# Nanobody swaps against a lipocalin-like domain-containing protein

The target, a lipocalin-like domain-containing protein from Bacteroidota: MNNKIRITIFVVVLFTFSVYNVNAQTVDKDDLIKKWYLDTYKIGVEKYPPSKKEKNDYILFKKDMTFISMSEGKKESGVWMLNTNGNYIMMTDDKREKVKAYIRTLTPEVLALCFDIKEIREVEICYKSNL

The starting nanobody, numbered sequentially along the chain: QVQLVESVGGLVQPGDSLRLSCAASGPLFSISTIAWFRQVPGKEREFVSHISFKGSTKYADSVEGRFTISRDSAKRTVYLQMNTLAPEDTAAYYCAAPEPGSGGEESYREMDSWGQGTLVTVSS

All structures and effects on binding here were computed from a prediction of the interface, not measured.

## CDR1, CDR2 and CDR3 around target Y41 and Y48

In round 1, S30F+F53S+E105Y was predicted to reduce affinity compared with the starting nanobody, which remained the template (the best design so far). In CDR1, F30 traded hydrogen bonds to target E122 and the E119 backbone for packing against I120 and V123. In CDR2, S53 lost the contact with target Y41, and in CDR3, Y105 gave up the salt bridge to target K53. Any of these losses could have contributed.

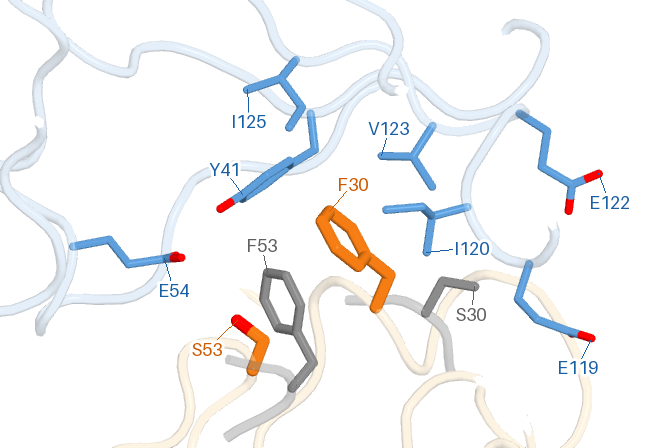
S30F and F53S near target Y41, E119, I120, E122 and V123, with old side chains gray, new ones orange and target residues blue. These views use one predicted model apiece and draw its polar contacts as dashes; the description keeps to bonds found in a majority of the models.

For predicted binding, round 2's P100Y was harmful. This CDR3 proline had rested against target Y48, and the tyrosine variant could not be placed reliably. Proline's compact ring may suit that aromatic surface while also stiffening the loop.

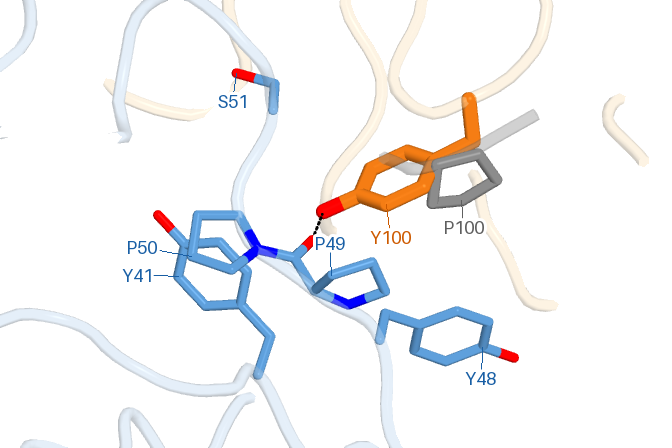
P100Y beside target Y48, P49 and P50.

Following K54R in round 3, the nanobody was expected to bind far less tightly. The CDR2 lysine had hydrogen-bonded to target Y41 and formed salt bridges with target E54 and D57, whereas arginine gave no dependable complex. Since the charge was unchanged, the size and shape of the charged tip probably mattered.

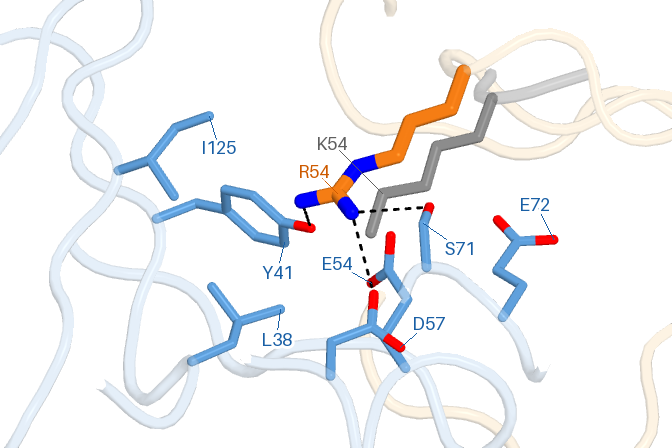
K54R among target Y41, E54, D57 and E72.

Round 4's L28F+S52G+S102L was predicted to preserve affinity, and the template stayed as it was. F28 in CDR1 lay against target Y48 as leucine had, G52 in CDR2 lost the hydrogen bond to target E72, and L102 in CDR3 only grazed the target. Target K53 lost its salt bridge with binder E105 but gained a hydrogen bond from binder T33, so gains and losses may have cancelled.

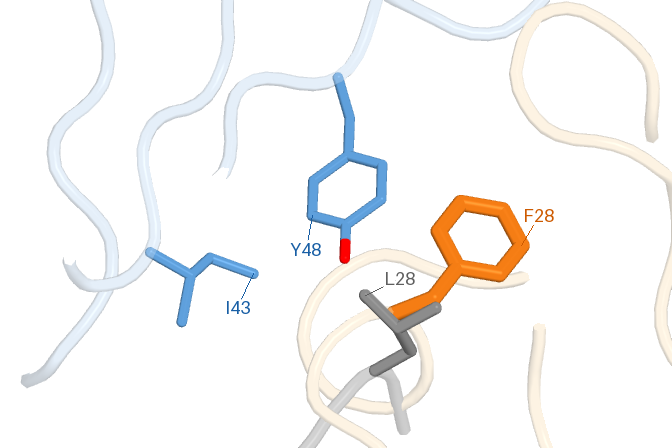
L28F next to target I43 and Y48.

For modelled binding, S52D in round 5 was very harmful. Serine had hydrogen-bonded to target E72, and with aspartate no trustworthy binding mode emerged. Repulsion between neighbouring carboxylates is a likely reason.

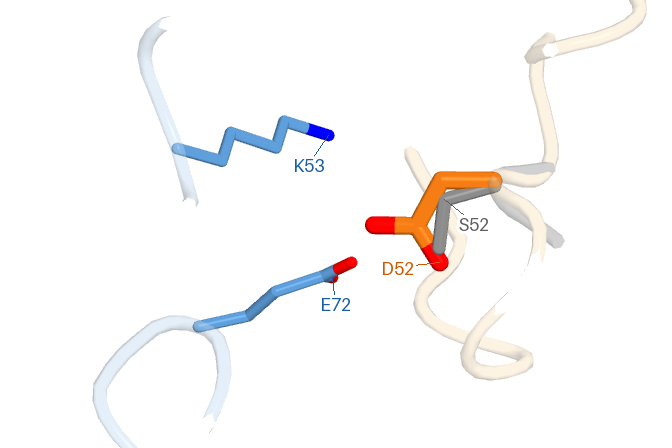
S52D laid onto the earlier design's pose, near target K53 and E72.

After I31W in round 6, binding was expected to be far weaker. The CDR1 isoleucine had nestled among target Y41, I43, Y48 and V123, while the tryptophan variant's placement was uncertain. This hydrophobic patch probably had too little room for an indole.

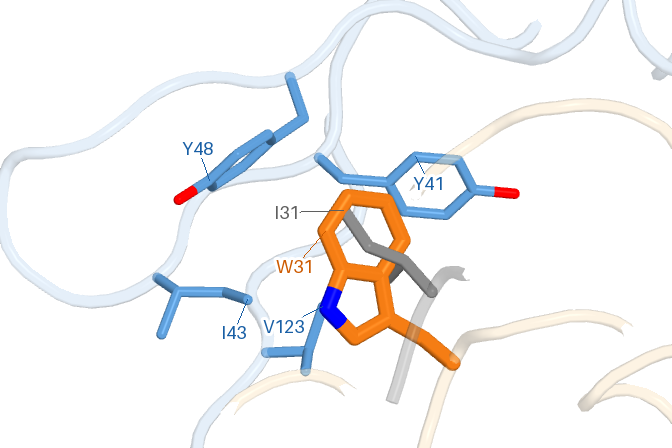
I31W amid target Y41, I43, Y48 and V123.

## CDR2 at target E54 and E72, with neighbouring CDR1

S52Y, in round 7, was predicted to enhance affinity and became the template. Where serine had offered a hydrogen bond to target E72, tyrosine spread across target S51, K53, E54 and E72 and hydrogen-bonded to E54. An uncharged ring with a polar tip plausibly suits this mixed-charge surface, covering the side chains' carbon stems without repelling their ends.

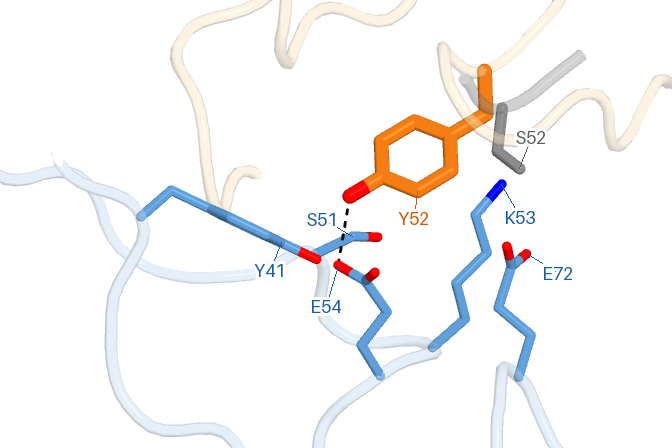
S52Y with target S51, K53, E54 and E72.

For computed binding, round 8's S30V+F53L+K54R was harmful. V30 lost the hydrogen bond to target E122, and L53 kept target Y41 but not I120. R54 still paired with target E54, but left Y41 and D57 for S71 and E72, and binder Y52 lost its hold on target E54. Round 3 makes arginine a suspect, though the swaps were not separated here.

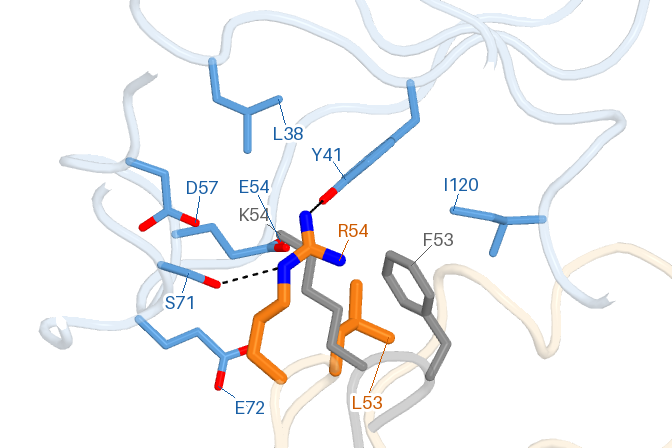
K54R and F53L near target Y41, E54, D57, S71, E72 and I120.

Following S30A in round 9, the nanobody was expected to bind about as tightly as the template, which was retained. Alanine dropped the hydrogen bond and packing with target E122 and only skimmed that region. The bond was apparently worth little, as often happens where water can compete.

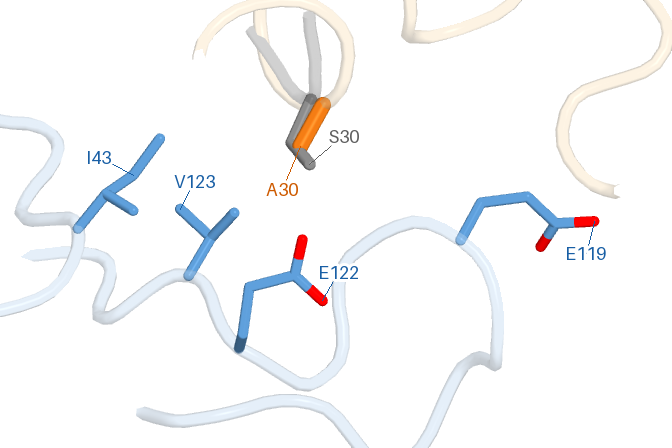
S30A facing target E119, E122 and V123.

Round 10's Y52R was predicted to reduce affinity sharply. Tyrosine's broad contact and its hydrogen bond to target E54 gave way to a complex that could not be modelled with confidence. Arginine might seem a match for target E54 and E72, but target K53 sits there too. Together with S52D, this suggests that neither charge fits easily.

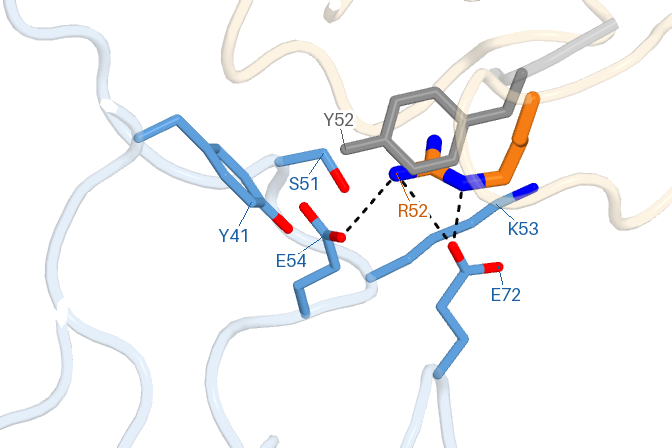
Y52R near target K53, E54 and E72.

For predicted binding, I31L+Y52S+M111F in round 11 was very harmful. I31 had occupied the hydrophobic patch, Y52 had covered the charged surface, and M111 in CDR3 had made no lasting contact. The variant had no reliable placement to inspect. Undoing round 7 probably hurt, but the cost of the other swaps is unknown.

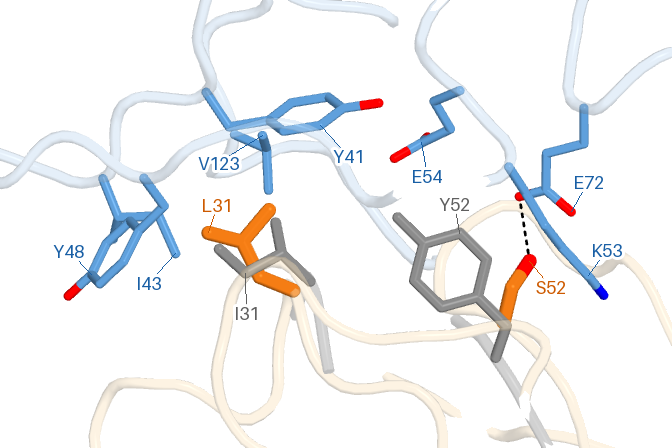
I31L and Y52S with target Y41, I43, Y48, E54 and E72.

## The CDR1 edge near target E46 and E122

In round 12, the nanobody carrying P27K was expected to bind more tightly, and it became the template. The CDR1 proline had brushed target I43 and E122, and lysine lay just as loosely by target I43, E46 and Y48. Elsewhere, binder R76 gained a salt bridge to target E122. A freer loop or a positive charge near acidic residues may have helped, though K27 formed no salt bridge itself.

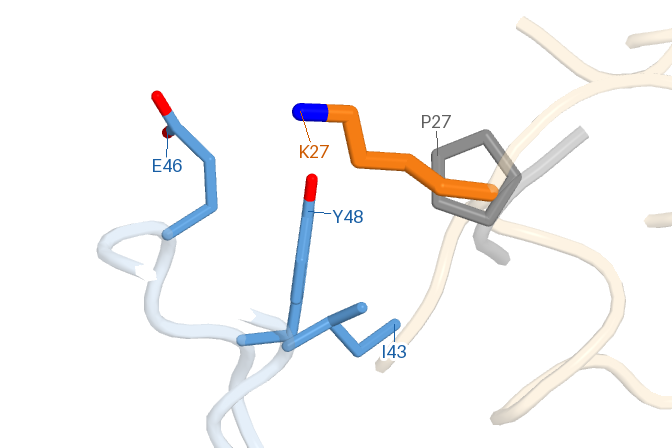
P27K near target I43, E46 and Y48.

Round 13's S30A+E99P+G104D was predicted to enhance affinity over that template, and all three swaps were carried forward. A30 lost the hydrogen bond to target E122, and the salt bridge from binder R76 disappeared too. CDR3 positions 99 and 104 had no persistent target contact before or after, so the contacts do not explain the gain. S30A alone had been neutral on an earlier template, which hints at an indirect CDR3 effect.

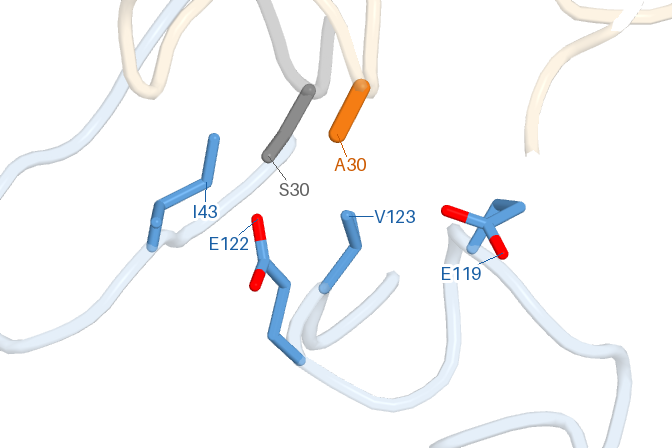
S30A beside target I43, E119, E122 and V123.

## CDR3 along target P49 to K52, and the adjoining loops

For modelled binding, F53V+G101S+S102L in round 14 was very harmful. V53 exchanged the ring's contacts with target Y41 and I120 for a backbone hydrogen bond to target E72. In CDR3, S101 pressed against target P49, while L102 lost a faint contact with target K52. The nanobody shifted, and its Y52 came away from target S51 and E54. Losing either the ring or the glycine could have been responsible.

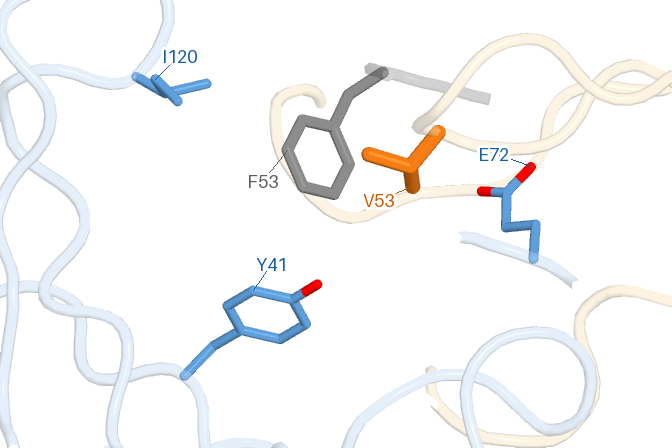
F53V with target Y41, E72 and I120.

Following G101I in round 15, much weaker binding was expected. Glycine had only skirted target P49, P50 and S51. Isoleucine made firmer contact with P49, but the nanobody moved and its P100 left target Y48. This spot may need glycine's small size or backbone freedom, which would also fit round 14.

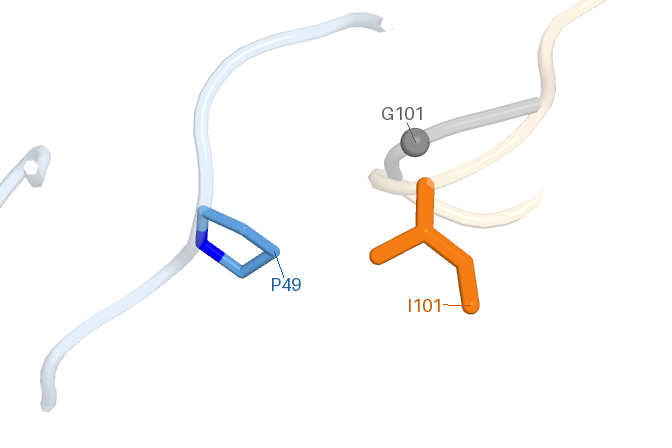
G101I by target P49, with the old binder laid onto the new pose.

Round 16's L28N+I31P+G103L was predicted to reduce affinity relative to the template. N28 replaced hydrophobic contact with a hydrogen bond to target Y48, P31 no longer reached target V123, and L103 in CDR3 settled against target K52, which glycine had only grazed. The binding mode shifted, and binder K54 lost its salt bridge to target D57. New contacts appeared along CDR2, but apparently did not compensate.

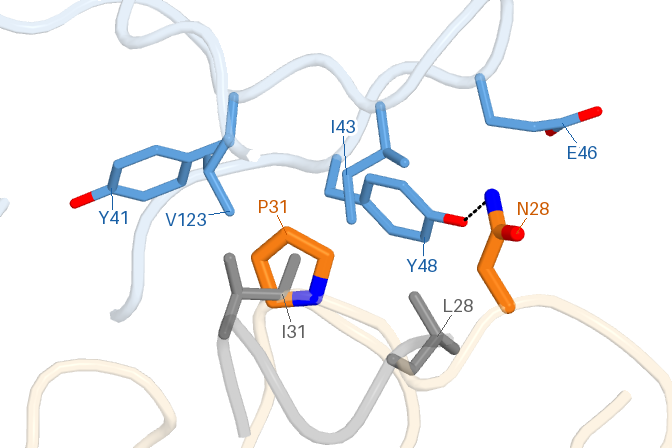
I31P and L28N near target Y41, I43, Y48 and V123.

For computed binding, K54G in round 17 was very harmful. Removing the side chain erased the hydrogen bond to target Y41 and the salt bridges to E54 and D57, with only a backbone hydrogen bond to target E72 in their place. The nanobody shifted, and its Y52 lost target S51 and E54, suggesting that the lysine also held CDR2 in register.

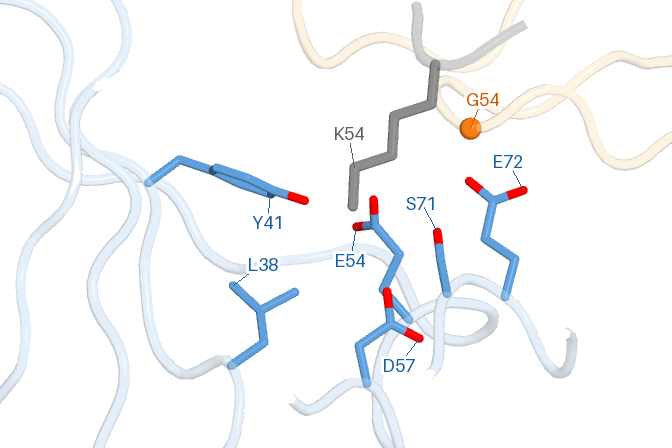
K54G among target Y41, E54, D57 and E72.

## The whole interface

The best design came from round 13. It carried P27K+S30A+S52Y+E99P+G104D and was predicted to bind far better than the start, with a confidently modelled interface.

Its sequence: QVQLVESVGGLVQPGDSLRLSCAASGKLFAISTIAWFRQVPGKEREFVSHIYFKGSTKYADSVEGRFTISRDSAKRTVYLQMNTLAPEDTAAYYCAAPPPGSGDEESYREMDSWGQGTLVTVSS

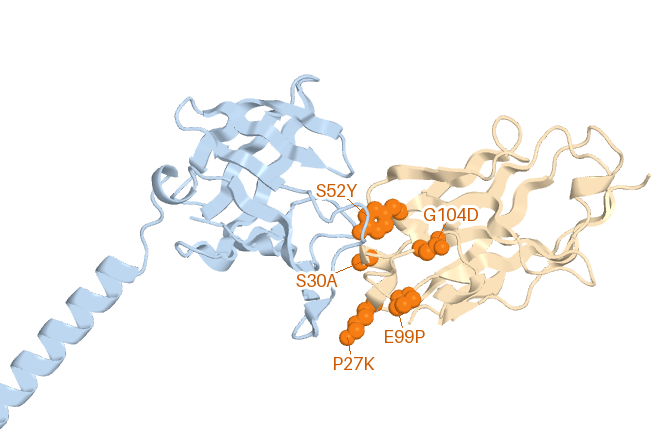
The final complex, with the target pale blue, the binder pale orange and side chains that differ from the start as orange spheres.

The predictions favor a binder anchored through CDR2. Position 52 did best with tyrosine lying over target S51, K53, E54 and E72, position 53 with phenylalanine against target Y41 and I120, and position 54 with lysine reaching target Y41, E54 and D57. Beside these, they favor a medium-sized hydrophobic residue, I31, in the patch formed by target Y41, I43, Y48 and V123, with binder L28 and P100 also against Y48. Binder S56, S73 and E105 met target E72, E119 and K53 respectively, but none was tested alone.

At the edges, the predictions favor lysine at binder position 27, glycine at 101, and P99 and D104 as a package with A30, and they do not require a hydrogen bond from position 30. They argue against charge at 52, arginine or glycine at 54, and bulkier side chains at 31, 100 or 101. On this target, new contacts were a poor trade in the predictions when they came with a shift in how the nanobody sat.